Antibody Fv variants against an FeoC-like transcriptional regulator

The target is the FeoC-like transcriptional regulator of Azovibrio restrictus.

Target sequence: MTPSELRTYLRQRGQASLVDLVARFDTDPEVVRDVLGYWQRKGRIQEAAAGCGKTCSNCNNGPVVFYQWQE

Starting Fv, with heavy chain (HC) and light chain (LC) each numbered sequentially: VH: EVQLVQSGAEVKKPGESLKISCKGSGYTFTESAIHWVRQAPGQRLEWMGSIITINGKPAYNQKFKDRFVFSLDTSVSTAYLQISSLKAEDTAVYYCARLGGSKLAYWGQGTTVTVSS VL: DIQMTQSPSSVSASVGDRVTITCSASQGISFYLNWYQQKPGKAPKLLIYHASRLQSGVPSRFSGSGSGTDFTLTISSLQPEDFATYYCQYAFDYPRTFGGGTKLEIK

Predicted structure:
């Protein structure tokens, strides 16, 4: 997964969790975290309010952080 | 095809050092992470940690924070595991693996390390 | 850290038998569990990912089920080539802990 692929997906999706990104790109969570960090350091990705979506299977693993693109 | 090819078997004495190589091919090496897994004779698989292949950022299982160092040479698409101050308990098979995304699990053939006096 | 407990540690079965192996996580891991087959002297081979998804090229007699903390690998009709050790693994966050393994022996 590349930085530009992550940007394109987040702009299209609006928001995505780490789990969504790992599933979408079929990649290691640490690689996703590294690319998220790259854009966060540039001020282009903001963490949305952390929470558990009741319809999301990720609720079984604790709180979920969502990421969104900043235009 | 995706392949991970490891360096050959090693026989060492306690106190020595060694460096195992793991060369990746058939994919973009810098877009993933390389994981290291140990298996002592007759024992379970143990996850040792990983290294992000674009920047060399390692993550170690707490059990392997000492004497074990992950490194890279991205110019030849190769990851390394260095073990210093070898002990008899380091006798094991060491695997490298690409464990990013569940369905993309690819394993090296393993490197047998024997540490004996 | 998440602990993975496999049961049984070993099992003997005959060709054609149905074999069930279990894996329990110490915390909820959703569906992020892989199953591997390892034959002596070989690297592990991925069989099942995301608890229930069959890896390409793996025979359909292998199946996985479960979510949360309790997971099962089933071989519906045991074949001679299924003699191996089977491992579960937490497949998302670090540490990516393996279960203790289940050695399957064919009578």
């Amino acid at each position: 997964m590349t930085p530009s692929e992550l940007r394109t997906y987040l702009r299209q999706r609006g928001q995505a969790s780490l789990v969504d990104l790992v599933a979408r790109f079929d990649t290691d969570p640490e690689v996703v975290r590294d690319v998220l960090g790259y854009w966060q350091r540039k001020g282009r990705i903001q963490e949305a309010a952390a929470g558990c979506g009741k319809t999301c299977s990720n609720c079984n693993n604790g709180p979920v952080v969502f990421y969104q693109w900043q235009e | 095809e995706v392949q991970l090819v490891q360096s050959g078997a090693e026989v060492k004495k306690p106190g020595e050092s060694l460096k195992i190589s793991c060369k990746g091919s058939g994919y973009t090496f810098t877009e993933s992470a390389i994981h290291w897994v140990r298996q002592a004779p007759g024992q379970r698989l143990e996850w040792m940690g990983s290294i992000i292949t674009i920047n060399g950022k390692p993550a170690y299982n707490q059990k392997f924070k000492d004497r074990f160092v992950f490194s890279l040479d991205t110019s030849v698409s190769t990851a390394y595991l260095q073990i210093s101050s070898l002990k008899a308990e380091d006798t094991a098979v060491y695997y490298c693996a690409r464990l990013g995304g569940s369905k993309l699990a690819y394993w090296g053939q393993g490197t047998t390390v024997t540490v004996s006096s | 850290d998440i602990q993975m407990t496999q049961s049984p540690s070993s099992v003997s079965a005959s060709v054609g038998d149905r074999v069930t192996i279990t894996c329990s996580a110490s915390q909820g891991i959703s569906f992020y569990l892989n199953w591997y087959q390892q034959k002596p002297g070989k690297a592990p081979k991925l069989l099942i990912y995301h608890a229930s998804r069959l890896q390409s090229g793996v025979p359909s007699r292998f199946s996985g089920s479960g979510s949360g903390t309790d997971f099962t690998l089933t071989i519906s009709s045991l074949q001679p080539e299924d003699f191996a050790t089977y491992y579960c693994q937490y497949a998302f966050d670090y540490p990516r802990t393996f279960g203790g393994g289940t050695k399957l022996e064919i009578k």

All structures and binding outcomes here are computed predictions, and none comes from an experiment.

1. The first variant is HC Gly100Ser/Lys103Arg, in CDR-H3. Gly100 grazes target Asp26, Thr27 and Asp28, while Lys103 rests against Asp26. The pair is predicted to weaken binding relative to the starting design, which is retained. No reliable binding pose emerges, so contacts cannot explain the result.

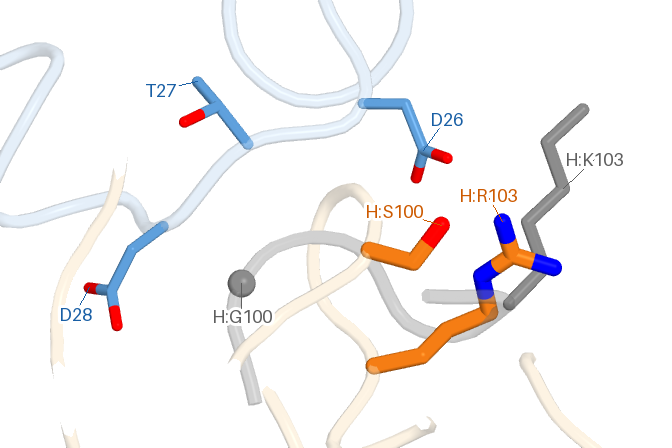
HC Gly100Ser/Lys103Arg overlaid on the earlier pose, with old side chains gray, new ones orange, and target Asp26, Thr27 and Asp28 blue. The close-ups each come from a single predicted structure, whose polar contacts are dashed; the description keeps to bonds found in a majority of the models.

2. HC Ile54Tyr/Gly100Leu changes a CDR-H2 residue with no lasting target contact and the glycine beside target Asp26 to Asp28. The predicted effect is negative, and neither replacement is kept. The variant cannot be placed with confidence. Added bulk is a possible cause, at either position.

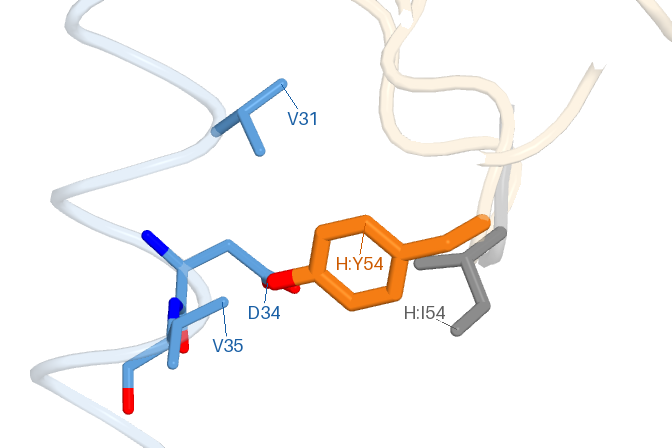
HC Ile54Tyr overlaid on the earlier pose, with target Val31, Asp34 and Val35.

3. In HC Ile52Tyr/LC Asp93Gln, the original CDR-H2 isoleucine lies against target Glu30 and Asp34, and the CDR-L3 aspartate forms a salt bridge with target Arg33. The variant is expected to reduce affinity greatly and is dropped. Its pose is uncertain, though crowding by tyrosine and loss of the charge pair are both plausible costs.

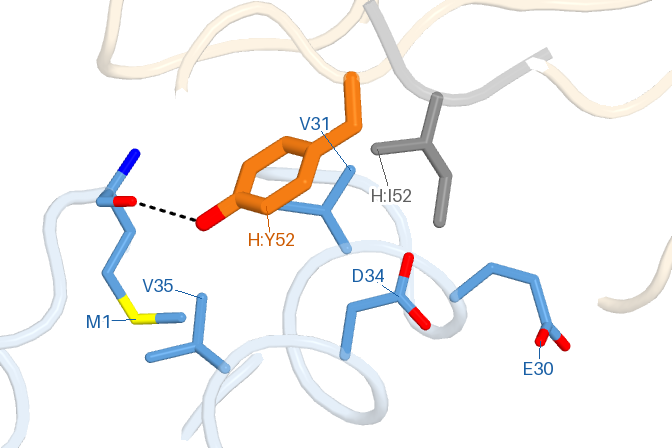
HC Ile52Tyr with target Met1, Glu30, Val31, Asp34 and Val35.

4. HC Lys103Arg alone replaces the lysine resting against target Asp26. It is predicted to strengthen binding and becomes the best design so far. Arg103 makes a salt bridge and a backbone hydrogen bond with Asp26, and neighboring HC Ser102 gains hydrogen bonds to the same residue. The broad guanidinium group probably engages this carboxylate better than lysine's amine. By comparison, HC Gly100Ser appears to be the liability in the setting of variant 1.

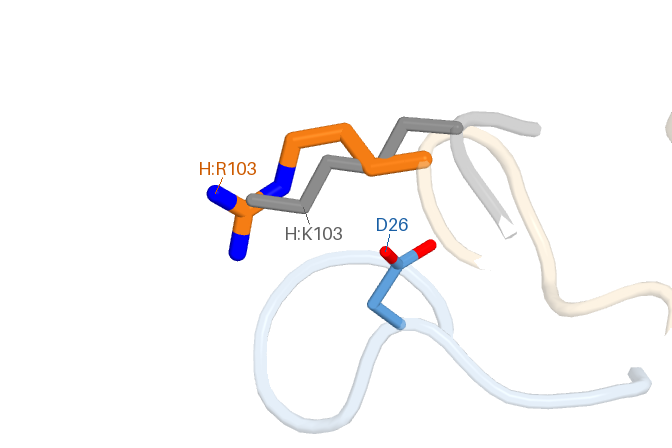
HC Lys103Arg with target Asp26.

5. HC Gly100Arg puts a long, positive side chain where glycine skims target Asp26 to Asp28. The replacement is predicted to destabilize the complex and is discarded. Arg100 forms a salt bridge with Asp26, but backbone hydrogen bonds from HC Gly101 to target Thr27 and from HC Ser102 to target Asp26 disappear. Fitting so large a residue may disturb the loop more than the new charge pair repays.

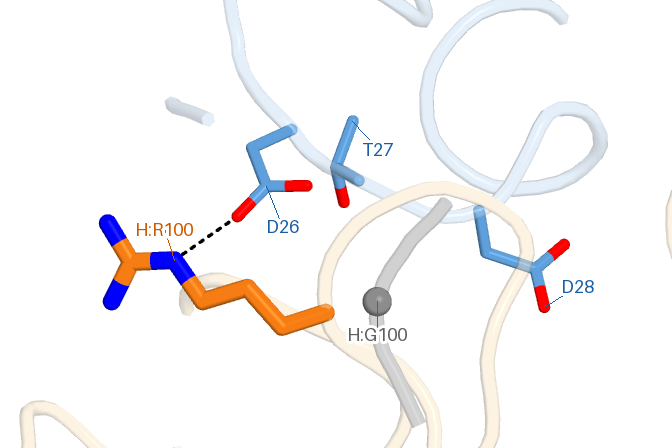
HC Gly100Arg with target Asp26, Thr27 and Asp28.

6. HC Leu99Ser/LC Arg53Thr alters residues in CDR-H3 and CDR-L2, neither in steady contact with the target. The pair is expected to enhance affinity, and both are carried forward. Ser99 sits against target Asp28 and hydrogen-bonds to it, while HC Gly101 trades its backbone bond with target Thr27 for one with Asp28. A small hydroxyl likely suits this carboxylate better than leucine's hydrocarbon. Thr53 makes no lasting contact, but its contribution is not tested separately.

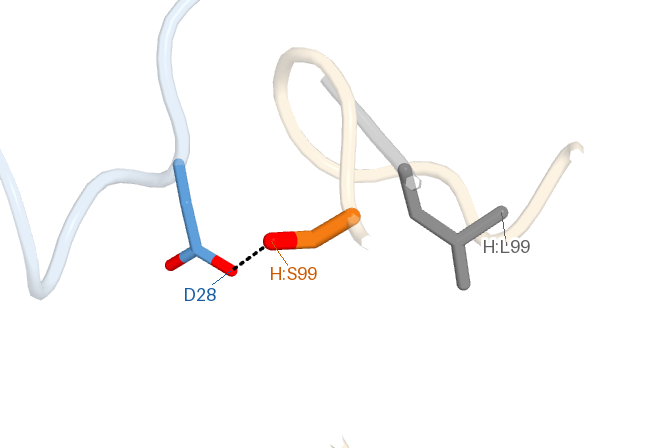
HC Leu99Ser with target Asp28.

7. Next is HC Ser102Ile/LC Phe92Trp. The serine touches target Pro29, and the CDR-L3 phenylalanine covers target Leu18, Val19 and Pro29. Predicted to be beneficial, this variant becomes the best design so far. Ile102 keeps the proline contact, and Trp92 extends the covered patch to target Val22. Larger nonpolar side chains probably bury more of this hydrophobic surface, though the gain cannot be divided between them.

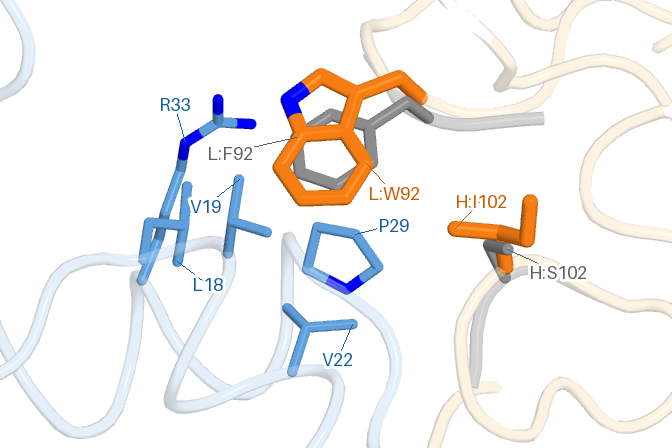
LC Phe92Trp and HC Ser102Ile with target Leu18, Val19, Val22, Pro29 and Arg33.

8. HC Glu31Ile/LC Ser30Asn/LC Tyr32Trp changes the first CDR of each chain. Glu31 brushes target Met1, Thr2 and Val31, Ser30 has no regular partner, and Tyr32 grazes target Val19. Binding is predicted to weaken, so the set is dropped. Ile31 makes backbone hydrogen bonds with target Met1 and Thr27, and Trp32 settles against Val19. However, HC Gly101 loses its bond to target Asp28 and LC Trp92 loses target Val22, which may outweigh the gains.

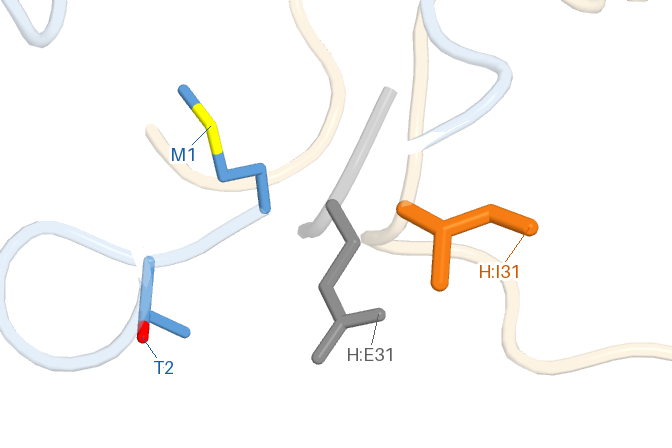
HC Glu31Ile with target Met1 and Thr2.

9. In HC Glu31Asn/His35Arg/Gly101His, the original Glu31 lightly touches target Met1, Thr2 and Val31, His35 hydrogen-bonds to target Asp28, and Gly101 pairs with the backbone of target Asp26 and Asp28. The combination is predicted to be strongly deleterious and is not kept. No dependable pose is available to show why, but larger residues might overfill the space around Asp28.

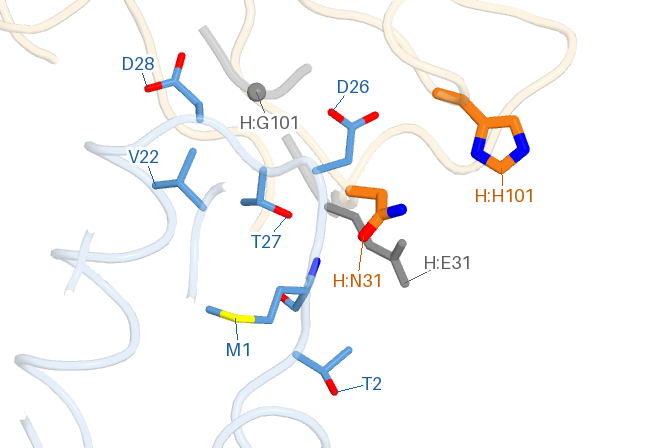
HC Gly101His/Glu31Asn overlaid on the earlier pose, with target Met1, Thr2, Val22, Asp26, Thr27 and Asp28.

10. HC Gly100Ser/LC Ser30Arg/LC Ala91Gly replaces a glycine that grazes target Asp26 and LC residues without steady contacts. The predicted effect is positive, making this the best design so far. Ser100 still only skims Asp26, Arg30 just reaches target Asn61, and Gly91 has no regular partner. HC Glu31 gains a backbone bond with target Met1, while HC Gly101 loses its bond to target Asp28 and HC Ile102 loosens from target Pro29. These contacts do not clearly explain the gain. Given variant 1, serine's effect at HC position 100 may depend on its surroundings or be offset here.

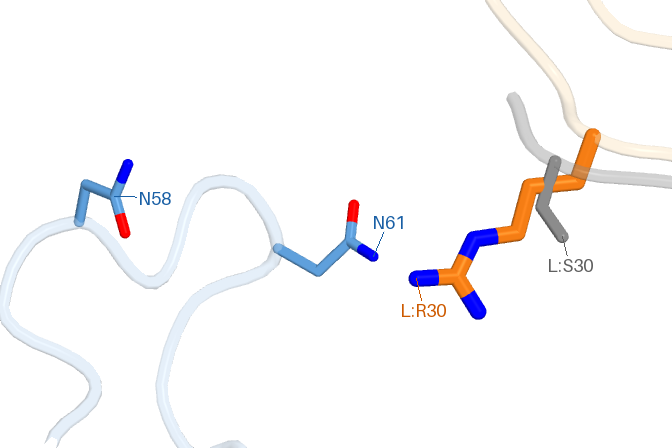
LC Ser30Arg with target Asn58 and Asn61.

11. HC His35Tyr/Arg103Lys exchanges the histidine hydrogen-bonded to target Asp28 and the arginine paired with target Asp26. This is expected to reduce affinity, and both replacements are discarded. Tyr35 keeps the hydrogen bond and Lys103 the salt bridge, so the contact types offer no explanation. A preference for arginine's geometry would agree with variant 4, although tyrosine may also carry a cost.

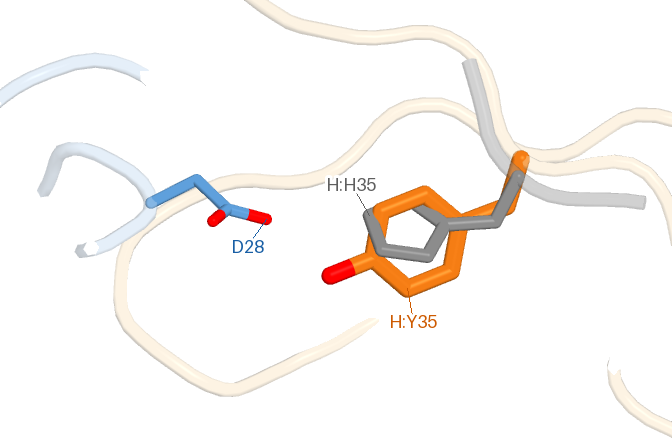
HC His35Tyr with target Asp28.

12. The next variant is HC Glu31Ser/HC Ile102Thr/LC Trp92Leu. Glu31 bonds to the backbone of target Met1, touches target Thr2 and lies near the like charge of target Glu5. Ile102 brushes target Pro29, and Trp92 spans target Leu18, Val19, Val22 and Pro29. The set is predicted to destabilize the complex greatly and is dropped. Thr102 rests on Pro29, but Ser31 has no lasting contact and Leu92 holds only Val19 and Pro29. Reduced hydrophobic coverage is a likely contributor.

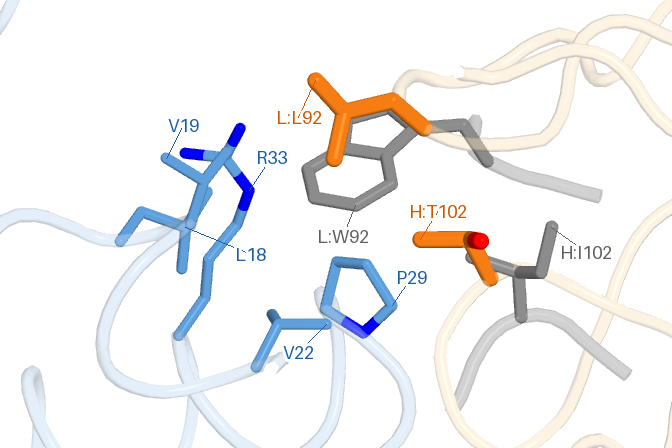
LC Trp92Leu and HC Ile102Thr with target Leu18, Val19, Val22, Pro29 and Arg33.

13. HC Gly101Gln/HC Ile102Phe/LC Tyr32Val replaces the glycine bonded to the backbone of target Asp26, along with residues that lightly touch target Pro29 and Val19, respectively. The variant is predicted to be deleterious and is set aside. Gln101 now lies against target Val22 and Ala23, Phe102 covers target Leu18, Val19, Val22 and Pro29, and Val32 has no steady contact. The pose shifts, and HC Glu31 leaves target Met1 and Thr2. The new packing may come at the expense of the earlier backbone fit.

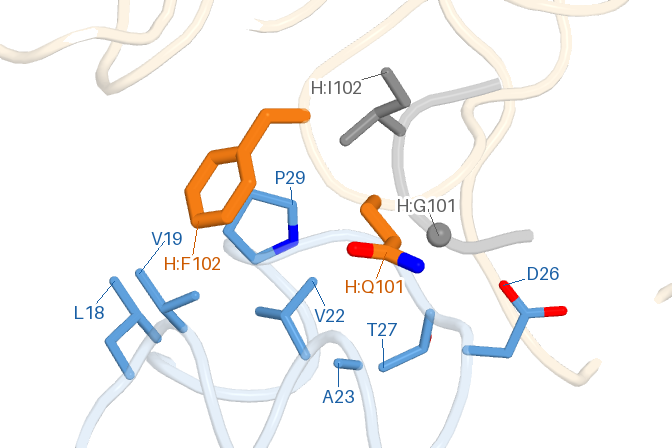
HC Gly101Gln/Ile102Phe with target Leu18, Val19, Val22, Ala23, Asp26, Thr27 and Pro29.

14. In HC Ile102Phe/LC Asp93Tyr/LC Tyr94His, the original Ile102 grazes target Pro29, Asp93 pairs with target Arg33 while close to target Glu30, and Tyr94 leans on Glu30. Binding is predicted to weaken sharply, and none is kept. Phe102 contacts target Val19, Val22 and Pro29, and His94 hydrogen-bonds to Glu30, but Tyr93 merely rests against Arg33. Loss of the salt bridge is a plausible cause shared with variant 3, though neither isolates it.

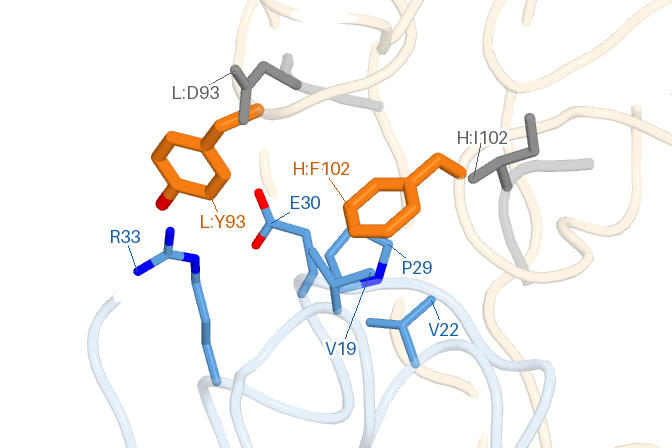
HC Ile102Phe and LC Asp93Tyr with target Val19, Val22, Pro29, Glu30 and Arg33.

15. HC Gly101Ala/LC Arg96Phe changes the glycine paired with the backbone of target Asp26 and the CDR-L3 arginine salt-bridged to target Asp28. The predicted effect is strongly negative, and the pair is dropped. Ala101 retains a backbone hydrogen bond to Asp26, but Phe96 makes no lasting contact and HC Ser99 no longer packs against Asp28. Leaving that carboxylate without its countercharge probably costs more than new CDR-H2 contacts recover, although the alanine may contribute.

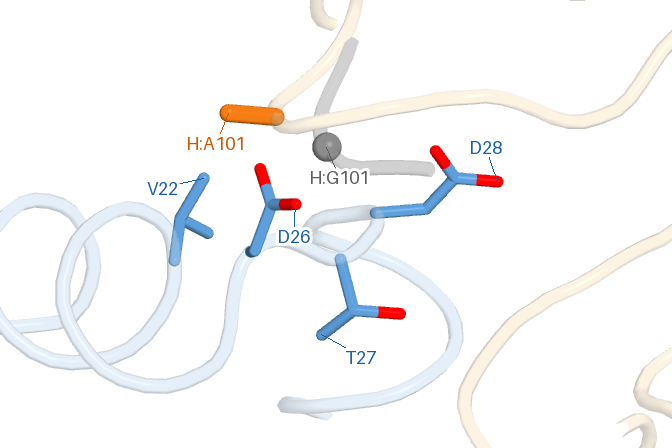
HC Gly101Ala with target Val22, Asp26, Thr27 and Asp28.

The best design overall is variant 10, which carries HC Leu99Ser/Gly100Ser/Ser102Ile/Lys103Arg and LC Ser30Arg/Arg53Thr/Ala91Gly/Phe92Trp. It is predicted to bind far more strongly than the starting design, with a confidently modelled interface.

Final sequence: VH: EVQLVQSGAEVKKPGESLKISCKGSGYTFTESAIHWVRQAPGQRLEWMGSIITINGKPAYNQKFKDRFVFSLDTSVSTAYLQISSLKAEDTAVYYCARSSGIRLAYWGQGTTVTVSS VL: DIQMTQSPSSVSASVGDRVTITCSASQGIRFYLNWYQQKPGKAPKLLIYHASTLQSGVPSRFSGSGSGTDFTLTISSLQPEDFATYYCQYGWDYPRTFGGGTKLEIK

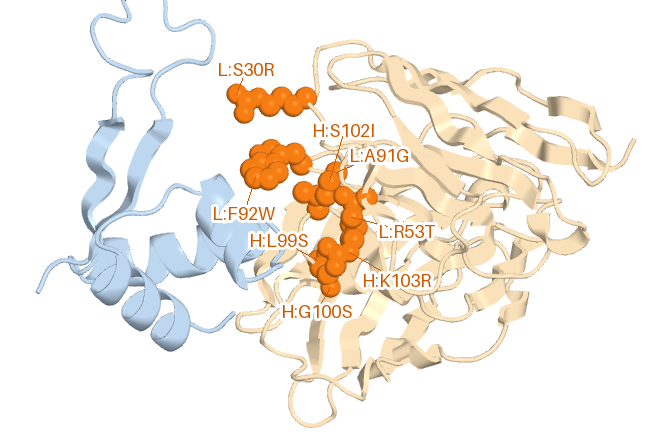
The whole final complex, with the target pale blue, the binder pale orange and side chains that differ from the start as orange spheres.

The predictions favor a binder that meets the target's acidic loop with positive charges and hydrogen-bond donors. Target Asp26 is best served by arginine at HC 103, the only gain traced to a single replacement. Target Asp28 is held by LC Arg96 and the compact polar residues HC His35 and Ser99, while HC Gly101 pairs with the loop's backbone.

On the target's helices, the predictions favor a large aromatic, LC Trp92, over Leu18, Val19, Val22 and Pro29, and an acid, LC Asp93, opposite Arg33. LC Tyr94 rests on target Glu30, and HC Ile52 and Asn55 supply packing and a hydrogen bond at target Asp34.

The predictions disfavor variants that remove the charge at LC 93 or 96, shrink LC 92, or add bulk at HC 35, 52 or 101, although this evidence comes from combined replacements. At HC 100, serine is accommodated in the final design, while the variants with large residues fare worse. Extra contacts are not expected to help when they displace the existing salt bridges or backbone fit.